User: Which surface of the target does this minibinder cover, and how does it fare as its residues are replaced?

The target, an SKP1-like protein from core genistoids: MASSSTKKMIILKSLEGDAIEVEEMFIDQCKKIKHFIDGKFINTITISLKISTQILSKIIQYVKKHDEYGVAGSEANKKILEAWDANFMKVDMDTLYDILTAASNLGNEKLLDLACKTVAEKIKGKNPDQIRQTFNIKNDFTPQEEEENQKMYSCFFN

The 83-residue starting binder: MSSEKEEKINEAIAILGLIKTIIYKNPEKAYILLKPFKYYFEDIQQSAKDIVEQILDMMEEGKSKKEIVEFLKKSMKEFKKKQ

Predicted complex (target, then binder):
Amino acid sequence: MASSSTKKMIILKSLEGDAIEVEEMFIDQCKKIKHFIDGKFINTITISLKISTQILSKIIQYVKKHDEYGVAGSEANKKILEAWDANFMKVDMDTLYDILTAASNLGNEKLLDLACKTVAEKIKGKNPDQIRQTFNIKNDFTPQEEEENQKMYSCFFN
Amino acid sequence: MSSEKEEKINEAIAILGLIKTIIYKNPEKAYILLKPFKYYFEDIQQSAKDIVEQILDMMEEGKSKKEIVEFLKKSMKEFKKKQ
């Protein structure tokens, strides 16, 4: 660490203005922000993100774990990451969608894929009303709209 | 048609209706809210997955809410016809 005094310093600034230093492996996994440092000869780069400090901290944790075990070349490492990912996704729906949004904005495709699959699993077996409740979407269909939706269930068009 | 296939088609129709509601009632969050549905439909109904993927592409291209809702309505009519 101390022997590498010319190492590029990357600072992520959260929505609240908190500054968090990250290593280059964070940029390697976050393709939409990689262009901020490509071809630059600057010792310190600050990247402002519309991501809360709480969510940013969780994503940094994810990136570090996936860098540590990240190349799928060992079956043992693959199983470690799968178990870790499952536990990482044990969050409430609001946090899950914050992670999903942040992953999309950062261009972390592995995390975005994981978050989307987690949401899809959470809504499997639920009817539309239960899914609306999961997303906090108000059901305010008129009686006419509700009848039209029910007709779609009946398969009238054969 | 098997009971399982009919159930999956009915589920797809119901969820496409929910997607219409999301686009119409919450357009600011629709893109993020809809992304998981392409994975949801992966095991349920390929035509519905294709519809969701096209909607996401239209959103990325900057298509209006009106254009996207009209596409979805047309696609739902075609989906029903093929049943």

Model: It covers a largely helical surface in the target's C-terminal half, along with a loop between helices. All structures and binding outcomes here are computed, not measured. Each step alters the incumbent, the best design so far, and is judged against it.

User: What do G17→A in the binder's helix 1 and I32→R in helix 2 do?

Model: They are expected to hurt badly. G17 grazes target M152 and I32 rests against target Y97 and L100, but the variant has no reliable placement. Charged arginine may suit that hydrophobic patch poorly, though the alanine could also contribute.

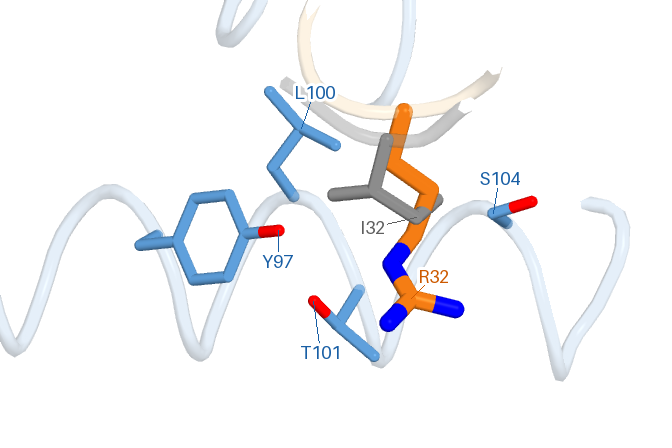
I32→R near target Y97 and L100, with the old side chain gray, the new one orange and target residues blue. Here and below, any dashes link polar atoms that lie close in one sampled model; the text goes by what most predictions agree on, which may be fewer bonds.

User: And N26→K in a loop, with Y39→F in helix 2?

Model: Little change is expected, so the incumbent stays. Neither residue at position 26 holds a steady contact. F39 loses tyrosine's hydrogen bond to target D113 yet still lies against D113, C116 and K117, suggesting the hydroxyl is dispensable.

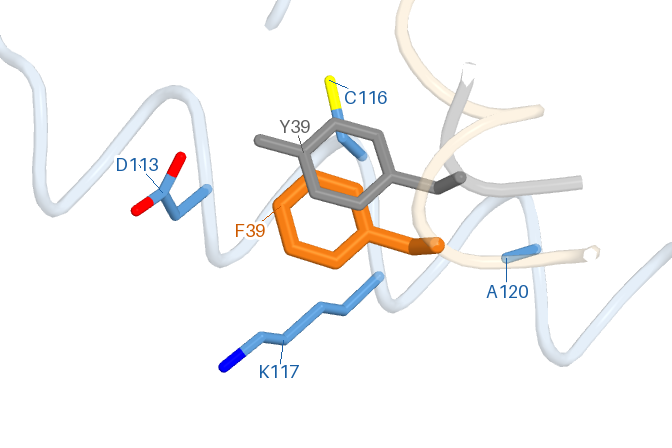
Y39→F beside target D113, C116 and K117.

User: How about I13→Y in helix 1 with D43→E?

Model: The prediction is about even. I13 only brushes target M152 and Y153, whereas tyrosine settles against M152. E43 keeps aspartate's salt bridge to target K124, while binder Y40 loses touch with that lysine. Neither replacement is kept.

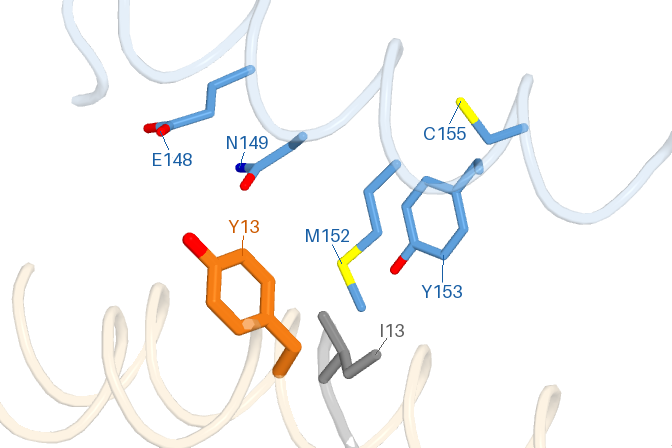
I13→Y near target M152 and Y153.

User: What about M1→P with I13→L?

Model: These are expected neither to help nor to hurt, and are dropped. Position 1 stays clear of the target, and L13 gives up isoleucine's faint contacts, which apparently matter little.

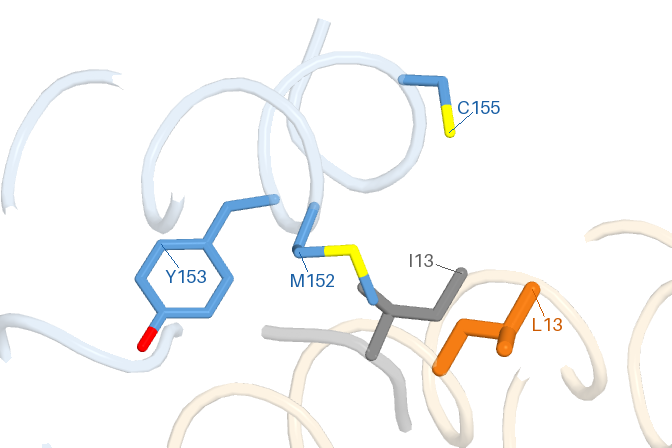
I13→L near target M152 and Y153.

User: Suppose we take Y39→D with K80→M in helix 4?

Model: Expect that to hurt severely. Y39 originally meets target D113, C116 and K117, and K80 touches target F157; now no dependable complex emerges. Aspartate removes the ring and could repel D113, although methionine's share is unknown.

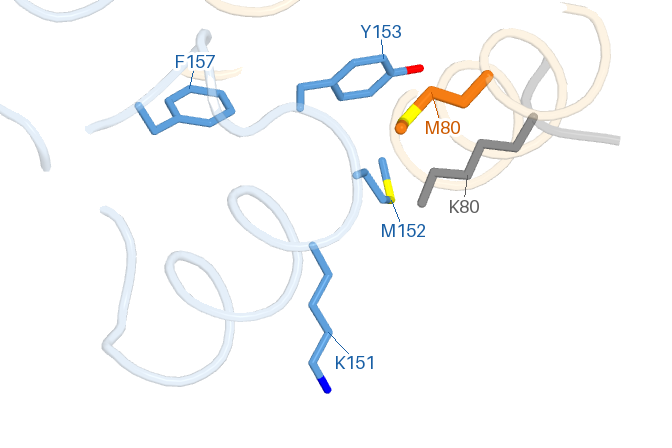
K80→M near target M152 and F157.

User: What happens with F37→E and Y39→R?

Model: This pair is expected to hurt greatly. F37 normally nestles against target I123 and F135, and Y39 covers C116. With both rings exchanged for charges, the binder's position becomes uncertain, plausibly through lost hydrophobic packing.

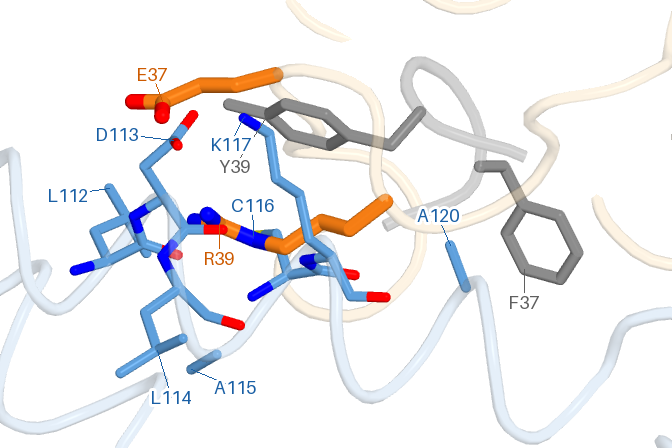
F37→E and Y39→R laid onto the earlier pose, near target D113, C116 and K117.

User: And K35→E in helix 2 with K80→E?

Model: They too are expected to hurt heavily. The lysines touch target L112 and F157 respectively, and the variant finds no convincing fit. Neither lysine forms a salt bridge, so the contacts leave this largely unexplained.

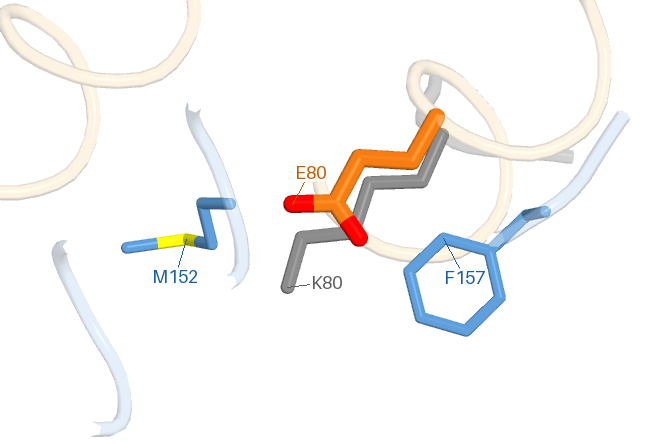
K80→E laid onto the earlier pose, near target M152 and F157.

User: How do I32→M and Y40→K fare?

Model: The prediction is that they hurt a lot, leaving no trustworthy arrangement. I32 sits against target Y97 and L100, and Y40 against target I123 and K124. Methionine stays hydrophobic but changes shape, while lysine might repel K124.

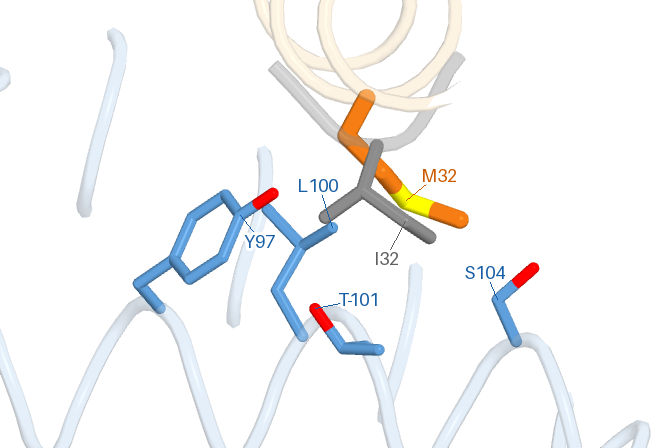
I32→M beside target Y97 and L100.

User: What of I32→S with K81→V in helix 4?

Model: These are expected to hurt substantially. Serine merely skims target Y97, L100 and T101, and binder D43 loses its salt bridge to target K124. Position 81 has no steady contact either way, so lost hydrophobic bulk at 32 is a plausible, unproven cause.

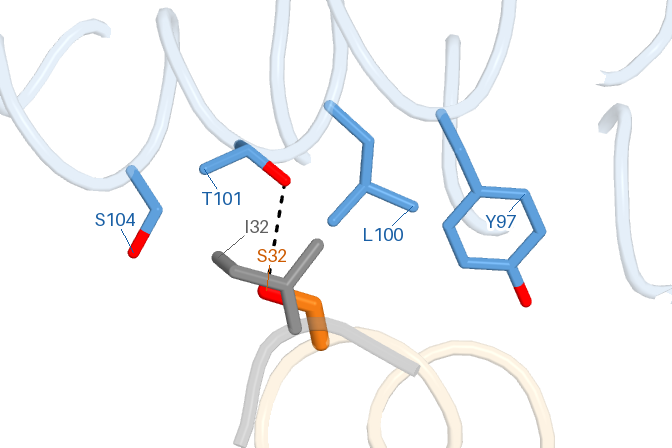
I32→S near target Y97, L100 and T101.

User: And Y40→K with D43→S?

Model: That combination is expected to hurt sharply, with no credible binding geometry. It removes both the ring lying along target I123 and K124 and the acid paired with K124, so either loss could matter.

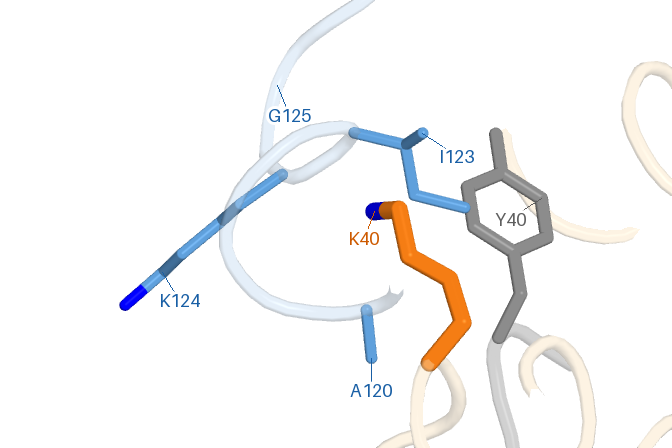
Y40→K beside target I123 and K124.

User: What does A14→V in helix 1 do with Y40→Q?

Model: Together they are expected to hurt badly, and the placement is unresolved. A14 lightly touches target P128 and Y153, where valine might crowd. Glutamine is neutral, so if position 40 is responsible, losing the ring explains its variants better than repulsion alone.

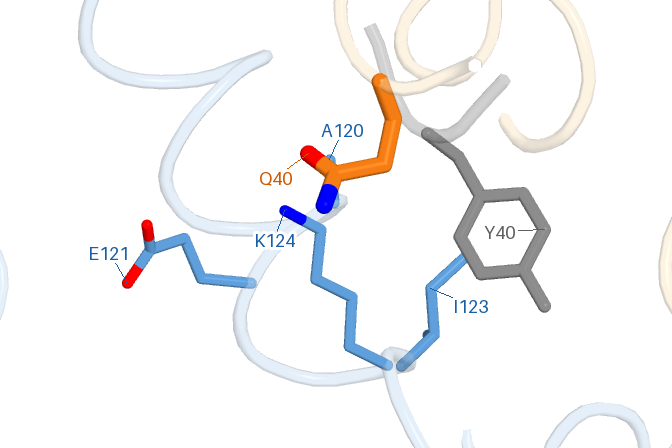
Y40→Q laid onto the earlier pose, near target I123 and K124.

User: How about I22→Y in helix 1 with K80→F?

Model: Predictions say they hurt considerably. I22 leans on target I137 and K80 on target F157, but the variant cannot be positioned reliably. The rings may be too bulky; the earlier contacts cannot tell us.

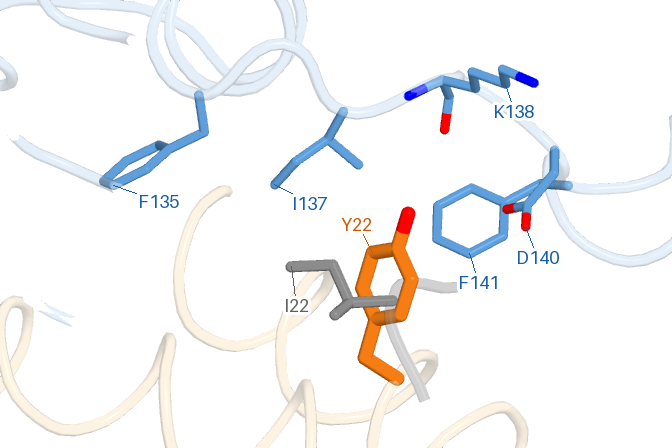
I22→Y near target F135 and I137.

User: And K35→R with F37→H?

Model: They are expected to hurt, though more moderately. Position 35 moves from target L112 to L100 and C116, while histidine loses phenylalanine's hold on target I123 and F135. The binder shifts: its E28, K29 and I32 gain contacts, but L33 leaves target Y97, and Y40 and D43 leave target K124. Histidine may be too polar here.

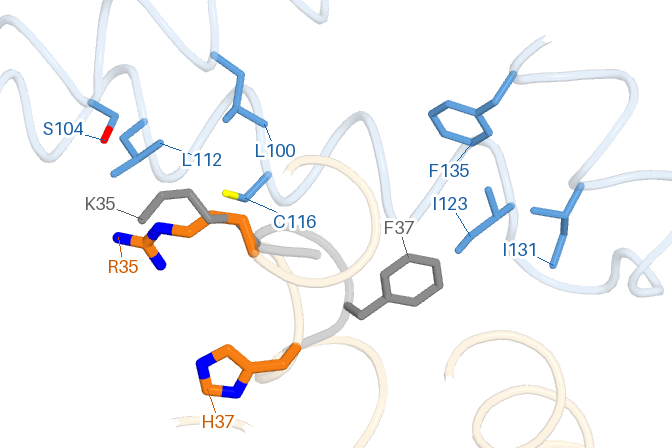
K35→R and F37→H among target L100, L112, C116, I123 and F135.

User: What follows from L18→K in helix 1 and P36→N in helix 2?

Model: These are expected to hurt severely, and no clear docking survives. L18 fits against target P128, I131 and R132, and P36 against target C116 and V119. Both sites turn polar, and lysine may also repel R132.

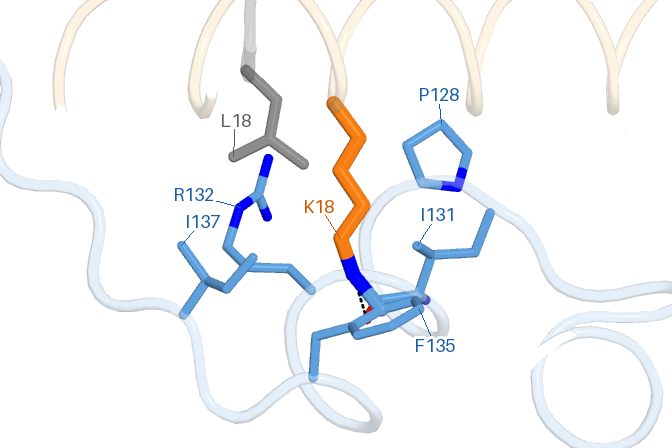
L18→K near target P128, I131 and R132.

User: And P36→S with Y39→D?

Model: Expect them to hurt greatly; the modelled complex is unreliable. Proline and tyrosine both cover target C116, and small polar replacements probably cover it poorly. Since Y39→D appears in another large loss, serine's own effect is unclear.

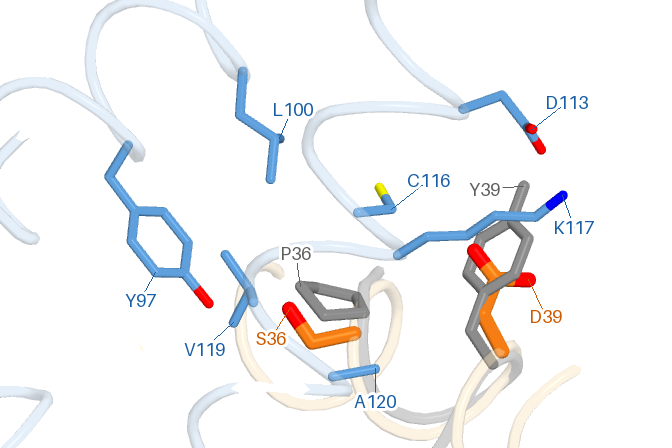
P36→S and Y39→D laid onto the earlier pose, near target D113, C116 and V119.

User: What about T21→Q in helix 1 with Y39→F?

Model: This step is expected to help, and becomes the incumbent. T21 touches only target F141; the longer glutamine keeps that contact and reaches target R132, hydrogen bonding to it. F39 stays against target C116 and K117 but loses D113. Y39→F earlier belonged to a neutral pair, which hints at glutamine's role without isolating it.

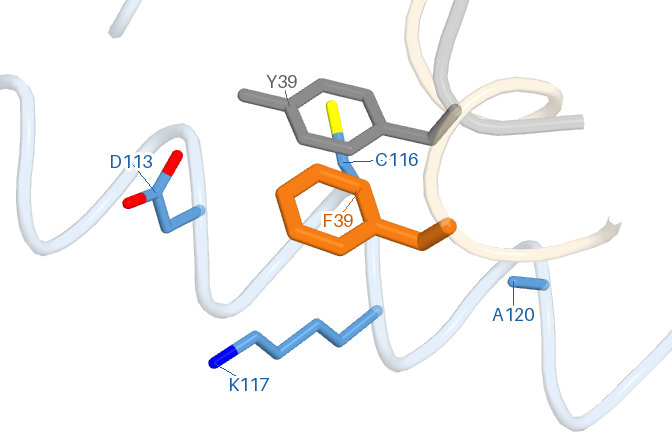
Y39→F beside target D113, C116 and K117.

User: On that design, what do I32→V and F37→Q do?

Model: They are expected to hurt heavily, so the incumbent stands. The variant has no assured placement. Valine offers less bulk to target Y97 and L100, and glutamine puts an amide where a ring meets target I123 and F135; both could weaken packing.

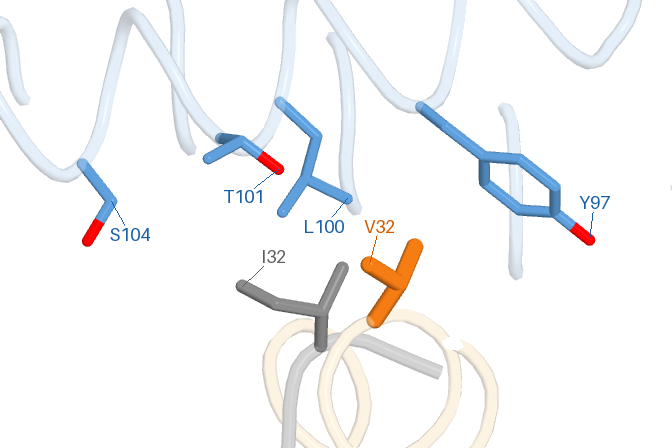
I32→V beside target Y97 and L100.

User: And E7→A with K25→Q, both in helix 1?

Model: The pair is expected to help, and both replacements are kept. Position 7 has no steady contact before or after. In the incumbent, K25 touches target F141, bonds to D140's backbone and forms salt bridges with D140 and E145. Q25 instead lies against target I137 and K138, hydrogen bonding to K138's backbone and to D140.

Binder Q21 also gains a bond to D140, and binder I13 and A14 settle against target M152 and Y153 respectively, while binder I15 leaves target P128. A neutral amide may suit this mixed-charge loop, but alanine, which favors helices, could contribute too.

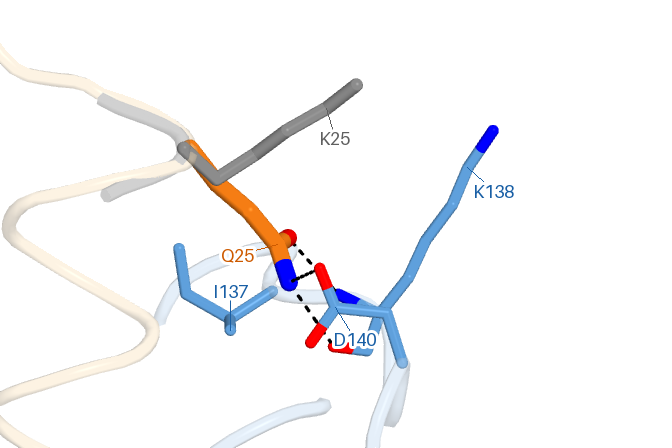
K25→Q near target I137, K138 and D140, with the old binder laid onto the new pose.

User: Which design comes out best?

Model: The one carrying E7→A, T21→Q, K25→Q and Y39→F. Its interface is confidently modelled, and it is predicted to bind better than the start.

Its sequence: MSSEKEAKINEAIAILGLIKQIIYQNPEKAYILLKPFKFYFEDIQQSAKDIVEQILDMMEEGKSKKEIVEFLKKSMKEFKKKQ

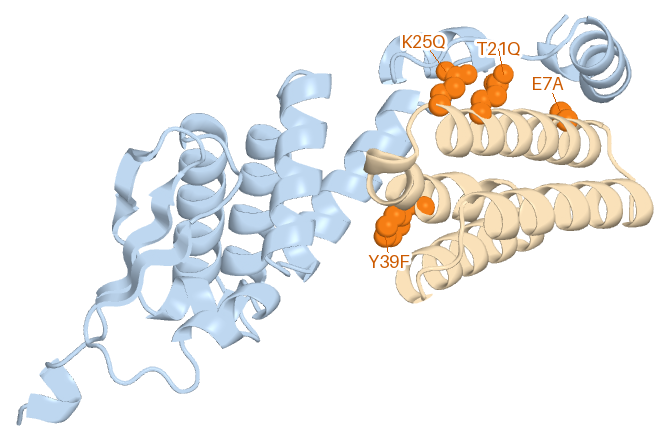
The final complex, with the target pale blue, the binder pale orange and changed side chains as orange spheres.

User: So what does this target want from a binder?

Model: The predictions favor a hydrophobic face on helix 2: I32 against target Y97 and L100, P36 against C116 and V119, F37 against I123 and F135, and rings at 39 and 40. An acid at binder position 43 pairs with target K124. On helix 1, they favor keeping L18 and I22 against target I131 and I137 respectively, with glutamines at 21 and 25 bonding to R132 and the loop around D140.

They disfavor charged, polar or smaller side chains at the hydrophobic positions, and suggest caution with binder K35 and K80. Because replacements come in pairs, each single-position preference remains an inference.